# A minibinder for a HigB family toxin

Our target is a bacterial HigB family toxin from a type II toxin-antitoxin system.

Target sequence: MNHFNIIKRSTLIEFYTKYPDAKKPIELWYSEIRESDFSNFNELKAVYKHASIVATNNRVVFNIKGNNYRLVVKINFYTKQIFIIWFGTHKDYDKIDVETISYKK

Starting binder: MSERYDELKREFYRVYDRQSPENKRLLRRVWRRLESKFIQAANGELSMEALWEENYKQEDEIFEYIEEEDFDELIVIFHDIIKEVERLRQ

Folding the sequences together gives this model.
């Protein structure tokens, strides 16, 4: 299968436990991204036009529930794995450094 | 198994050697589980699908404890080992 493996789904559950109105948007993102077959950031950006690419550390920022939330992931196109890094409101996102924020901060 | 496998195993232990004592215990447990499955799969006793599933389960377990740069190395090492296992089944 050329599907992405997500590390970790339980982290997404933690996020929408904290933000219940993000549950369906996160679940839709999860199902969509797993079935995707992107080989590089250009292909990802063509489908997710509002995603922001952080090429220096292979991170991508997705909009979740319109402009309300940001989901930061790291993508390894070689291993076909996506790592969940950070989730929060767009206001909280403006306060972090997307290049350096670590998991569980 | 093979010379390539032994090389990849040495790469795993290079990452292992620089870990804290607690992370060494975690990675030793993870490695024992995975190596058992690598051998079973190479012998045709475990499907490649089951091997990938076990690999992802173990990566889930270590992600929160291993620093990002070391984790990046480990997932590539494990991926390359599984590709070598697949080759050996030919």
């Amino acid at each position: 299968m050329n599907h992405f493996n997500i590390i970790k789904r339980s982290t997404l559950i933690e996020f929408y436990t904290k933000y219940p109105d993000a549950k369906k948007p996160i679940e839709l993102w999860y199902s969509e991204i797993r079935e995707s077959d992107f080989s590089n950031f250009n292909e990802l950006k063509a489908v997710y036009k509002h995603a922001s690419i952080v090429a220096t550390n292979n991170r991508v920022v997705f909009n979740i529930k319109g402009n309300n939330y940001r989901l930061v992931v790291k993508i390894n196109f070689y291993t076909k794995q996506i790592f969940i890094i950070w989730f929060g409101t767009h206001k909280d996102y403006d306060k972090i450094d997307v290049e350096t924020i670590s998991y569980k901060k | 198994m093979s010379e390539r496998y032994d090389e990849l195993k040495r790469e795993f232990y290079r990452v292992y050697d620089r870990q804290s004592p607690e992370n060494k215990r975690l990675l030793r447990r993870v490695w024992r589980r995975l190596e058992s499955k690598f051998i079973q799969a190479a012998n045709g006793e475990l499907s490649m699908e089951a091997l990938w599933e076990e690999n992802y389960k173990q990566e889930d377990e270590i992600f929160e404890y291993i620093e990002e740069e070391d984790f990046d190395e480990l997932i590539v090492i494990f991926h390359d080992i599984i590709k070598e296992v697949e080759r050996l089944r030919q």

Every structure and change in binding we discuss is computed, not measured.

## Helices 3 and 4

Our first trial combines binder substitutions F63W, E68P and I75M, and the model reports greatly impaired binding. Originally, F63 rests against target I7, F83 and Y103, E68 pairs with target R59 and K74, and I75 meets target N76 and F83. The variant has no reliable placement. Proline removes a charge and may disturb helix 4, but we cannot apportion blame.

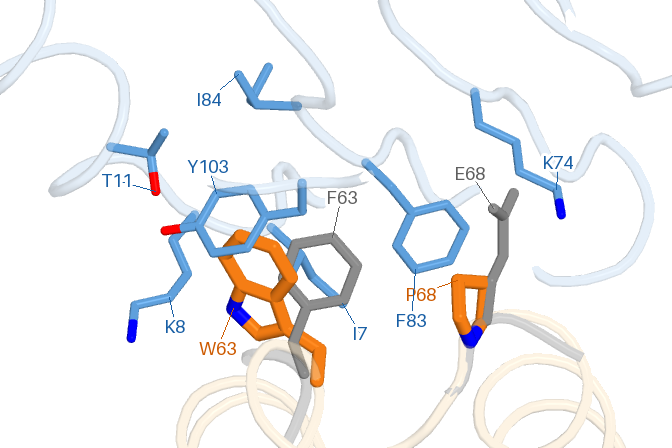
F63W and E68P laid onto the earlier pose near target I7, K74, F83 and Y103, with old side chains gray, new ones orange and target residues blue. Only one of the repeated predictions is pictured each time, with dashes for its possible hydrogen bonds; only those that persist from model to model count as bonds in the text.

With I75Y, H79Q and D80W, the binder is predicted to perform far worse than the parent sequence, our best design so far. Again, no dependable pose emerges. H79 normally lies against target Y78 and T79, while D80 hydrogen-bonds to Y78; the added bulk may not fit here.

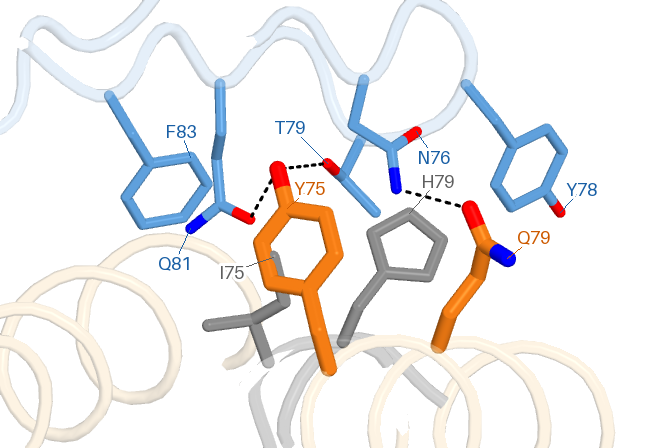
I75Y and H79Q near target N76, Y78, T79 and F83.

## The connecting loop and its neighbors

Swapping in E64D is expected to give a stronger binder. The shorter acid keeps the salt bridge to target K8 and stops leaning on target Y103, which now hydrogen-bonds to the backbone of binder I66. Perhaps the loop settles closer. We carry D64 forward.

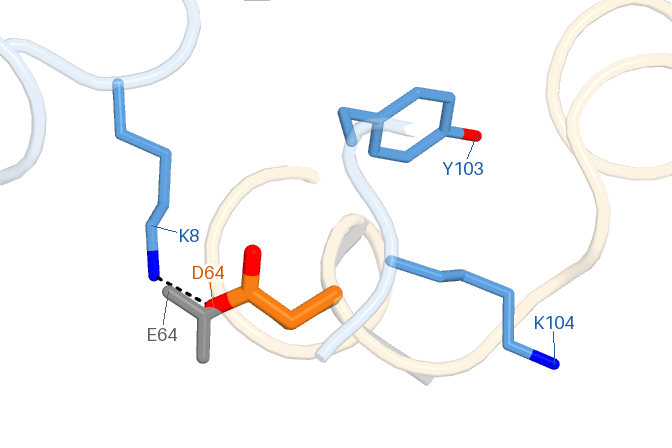
E64D beside target K8, Y103 and K104.

Together, Y56R, F63W and E67H make predicted binding weaker. R56 still meets target N5, and W63 extends its reach to target I85. But H67 gives up the salt bridge to target K104, and the I66 hydrogen bond disappears, although D64 gains one to Y103. More contact at 63 does not guarantee a better design.

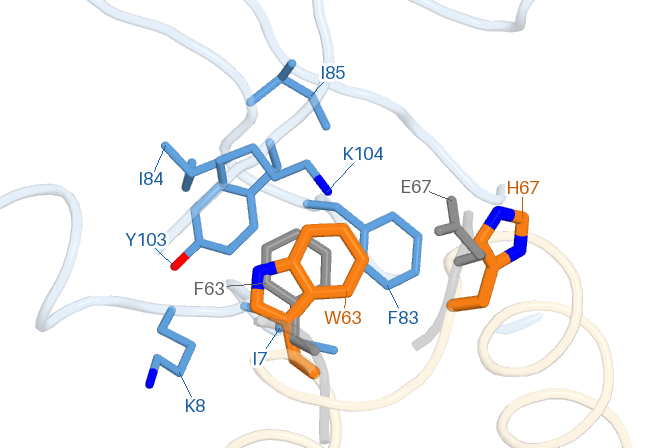
F63W and E67H near target I7, F83, I85, Y103 and K104.

For E59F, F63Y and I75V, the model reports improved binding. Y63 keeps the phenylalanine's contacts and adds a hydrogen bond to the backbone of target I84, a plausible benefit of its hydroxyl. F59 loses a hydrogen bond to target Q81, while V75 leaves N76 but stays against T79 and F83. All three enter the parent sequence.

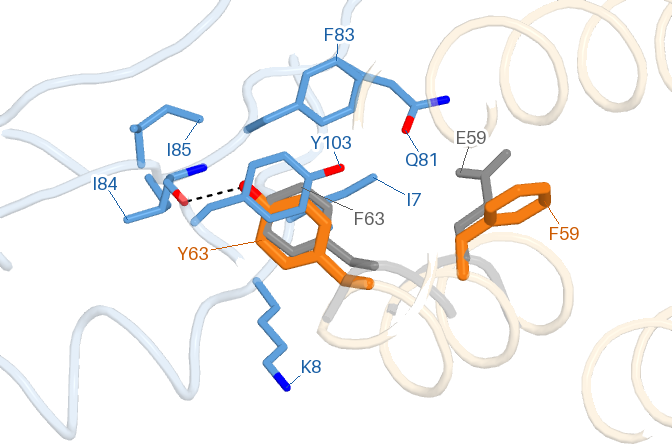
F63Y and E59F near target I7, Q81, F83, I84 and Y103.

## Along helix 3

The D60E form performs worse than the parent sequence in the prediction. The longer acid reaches target I7 as well as K8, binder Y56 meets Q81, and D64 hydrogen-bonds to Y103. However, binder E67 lets go of target K104, a loss that may outweigh those gains.

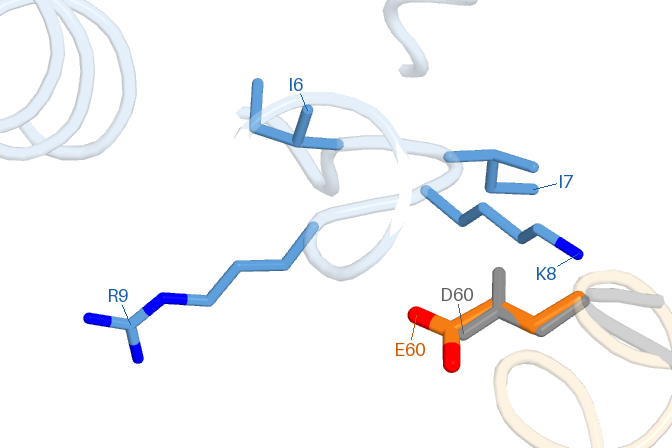
D60E beside target I6, I7, K8 and R9.

Swapping in Y63M should leave a far weaker binder. Methionine still touches target I7, F83 and Y103, but loses K8 and the I84 hydrogen bond; binder F71 also leaves I7. This lone substitution suggests that hydrophobic contact cannot replace a ring bearing a hydroxyl.

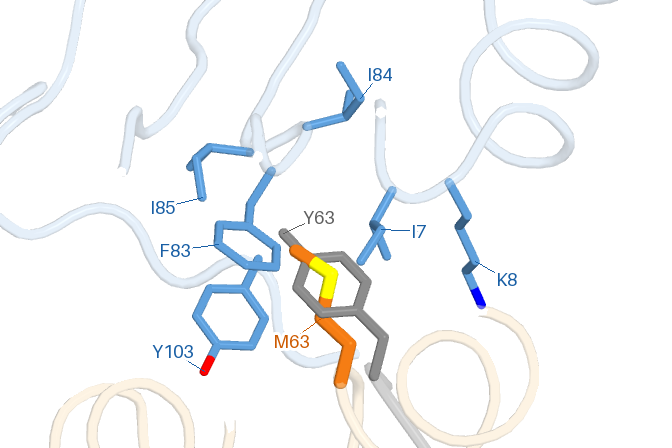
Y63M among target I7, K8, F83, I84 and Y103.

Y63F, D64E and E67D make computed binding much weaker. F63 loses the I84 hydrogen bond and contact with target F83, while E64 only grazes K8, its former salt-bridge partner. D67 still pairs with target K104.

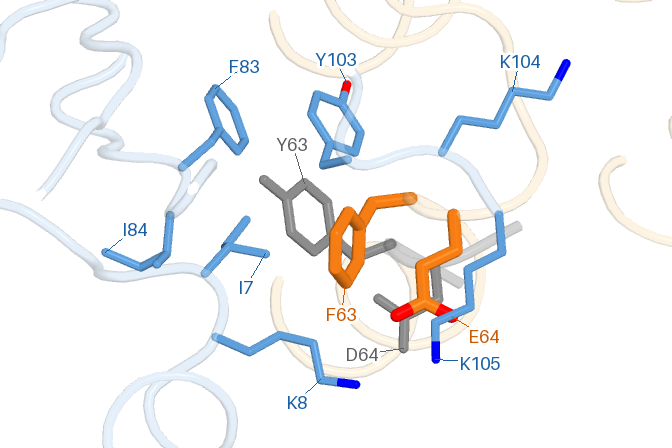
Y63F and D64E near target K8, F83, I84 and Y103.

The model's verdict on D60E, Y63F and E67D is greatly impaired binding. E60 stays against target K8, D67 pairs with K104, and F63 keeps the ring's contacts. Missing, as in the previous two trials, are the I84 hydrogen bond and binder F71's contact with I7.

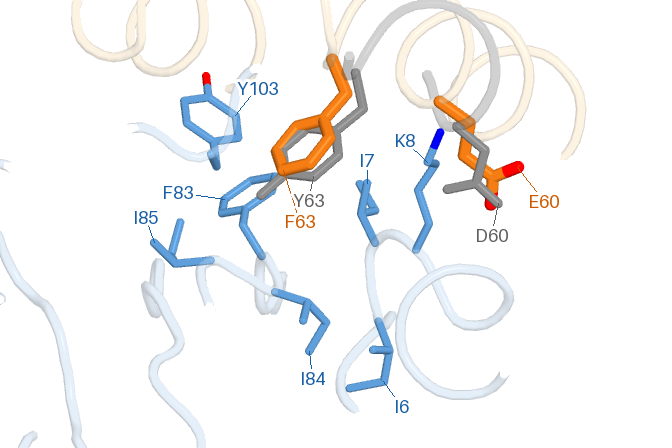
Y63F and D60E near target I7, K8, F83 and I84.

With D60E, Y63L and E67D, predicted performance falls far below the parent sequence. The binder shifts, L63 merely brushes target F83, I84 and I85, and the salt bridges to K8 and K104 vanish. Leucine may be too short to anchor this spot.

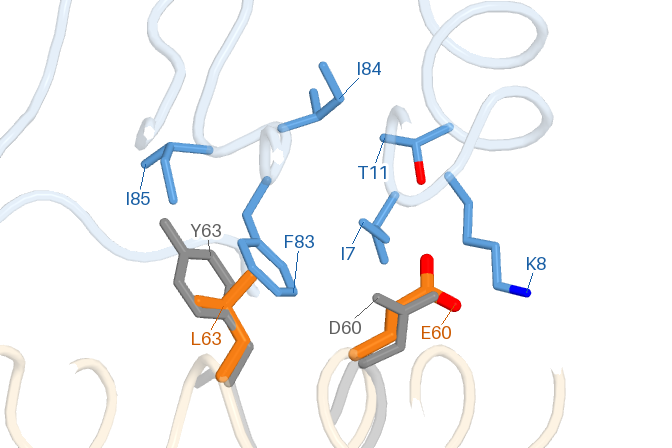
Y63L and D60E near target I7, K8, F83 and I85, with the old binder laid onto the new pose.

Swapping in I39Y, F59Q and D60E is expected to give a far stronger binder. Q59 restores the hydrogen bond to target Q81, while position 39, on helix 2, makes no lasting target contact before or after. E60 again reaches I7, with Y56 meeting Q81, D64 bonding to Y103 and E67 releasing K104. Since D60E alone fared worse, its companions apparently matter, perhaps through Q59's amide. This becomes the parent sequence.

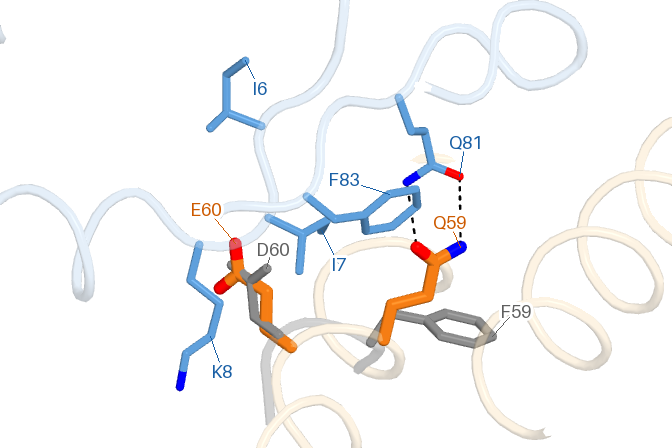
D60E and F59Q near target I7, K8, Q81 and F83.

## Across the target's strands

Y56F, Y63K and V75A make modelled binding much weaker. F56 trades target Q81 for I6 and I7, and A75 loses F83. K63 hydrogen-bonds to the backbones of target I7 and I84, so an I84 bond is not sufficient. Lysine may be uncomfortable among these hydrophobic side chains.

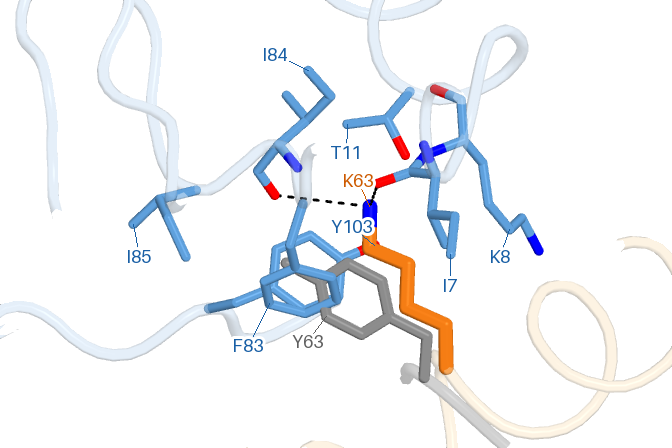
Y63K among target I7, F83, I84 and Y103.

For Y56R, E60Q and D72N, the model reports severely impaired binding. The pose moves, and R56 and Q60 find new hydrogen bonds near the target's N-terminus. But R56 approaches the similarly charged target R34, and neutral N72 loses the salt bridge to K74. Binder Y63 also loses its bond to I84, and E68 its pairing with target R59.

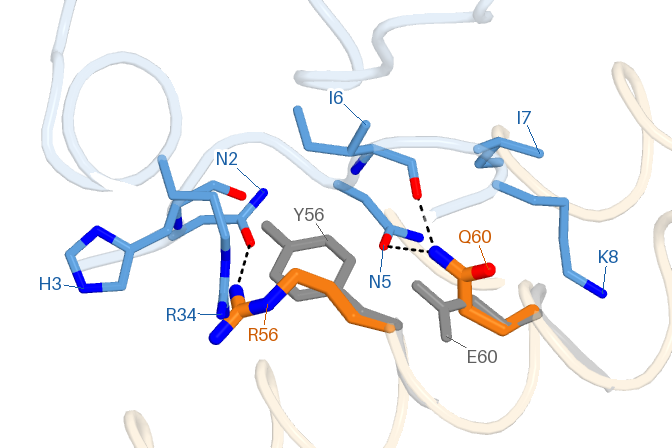
Y56R and E60Q near target N2, N5, I6, K8 and R34, with the old binder laid onto the new pose.

The form carrying Q59A, D64E and V75I is predicted to perform far worse than the parent sequence. Alanine cannot hydrogen-bond to target Q81, and E64 keeps K8 but loses its bond to Y103. I75 exchanges target T79 for N76. The lost polar contacts offer a possible explanation.

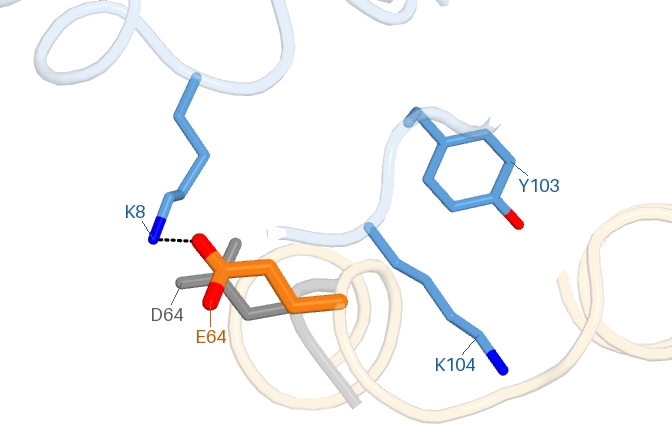
D64E beside target K8, Y103 and K104.

Swapping in Q59E, Y65V and V76I should yield a much weaker binder. E59 keeps the Q81 hydrogen bond, and V65 and I76 scarcely reach the target. Binder E60 leaves I7 and D64 loses its Y103 bond, but the contacts do not clearly explain so large a drop.

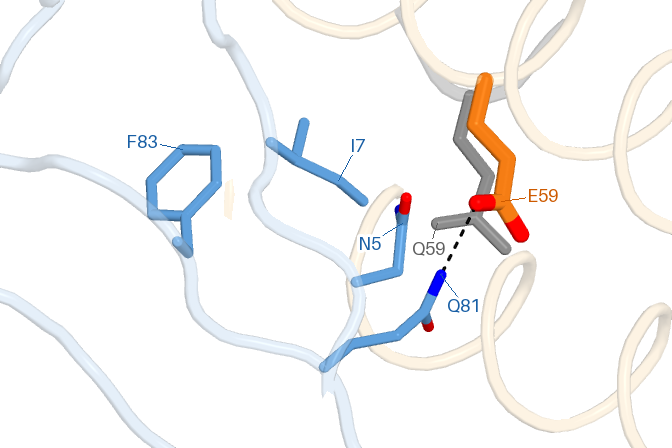
Q59E near target N5, I7, Q81 and F83.

Y56N, Y63I and D64M make predicted binding far weaker. N56 hydrogen-bonds to target N5 but leaves Q81, and I63 loses both I7 and the I84 bond. Uncharged M64 rests on Y103, giving up the hydrogen bond there and the salt bridge to K8.

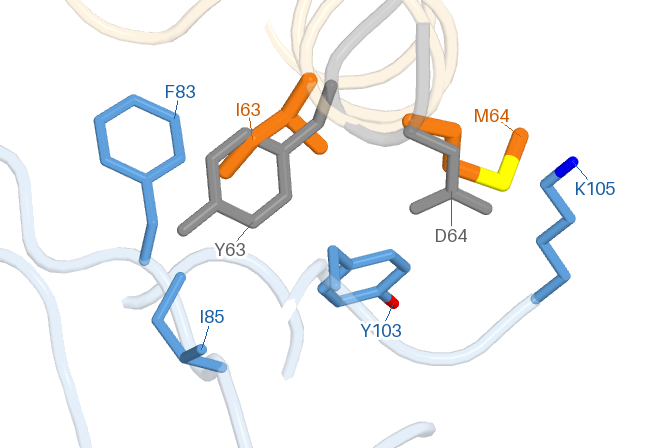
Y63I and D64M near target F83, I85, Y103 and K105, with the old binder laid onto the new pose.

## The whole interface

Our best design comes from the eleventh trial. It carries I39Y, E59Q, D60E, F63Y, E64D and I75V, has a confidently modelled interface, and is predicted to bind far better than the starting design.

Final binder: MSERYDELKREFYRVYDRQSPENKRLLRRVWRRLESKFYQAANGELSMEALWEENYKQQEEIYDYIEEEDFDELVVIFHDIIKEVERLRQ

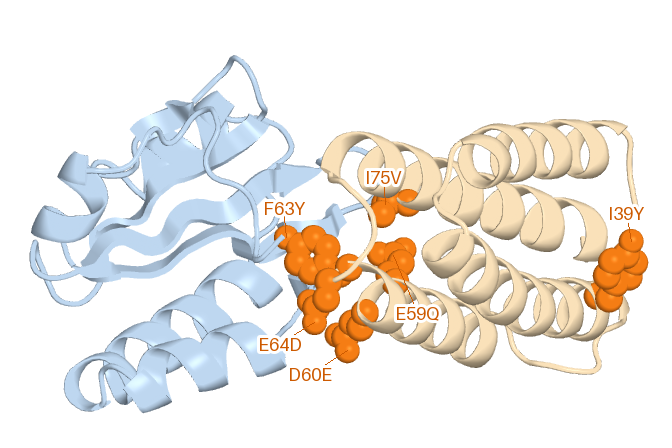
The final complex, with the target pale blue, the binder pale orange and side chains that differ from the start as orange spheres.

What does this target want? The predictions favor tyrosine at binder position 63, its ring against target I7, F83 and Y103 and its hydroxyl within reach of the I84 backbone. They favor a short acid at 64 for target K8 and Y103. The best design also places Y56 against target N5 and Q81, a neutral amide at 59 for Q81, and E60 against I7 and K8, though E60 appears in a winner only alongside Q59 and Y39.

On helix 4, the favored design keeps acids at 68 and 72 facing target K74, with E68 also reaching R59. Hydrophobic F71 and V75 cover target F83, while H79 and D80 meet Y78.

Above all, the predictions argue against replacing Y63. With less certainty, since these substitutions came in groups, they also discourage arginine at 56, longer side chains at 64, proline at 68, neutralizing D72, and bulky aromatics at 75 and 80.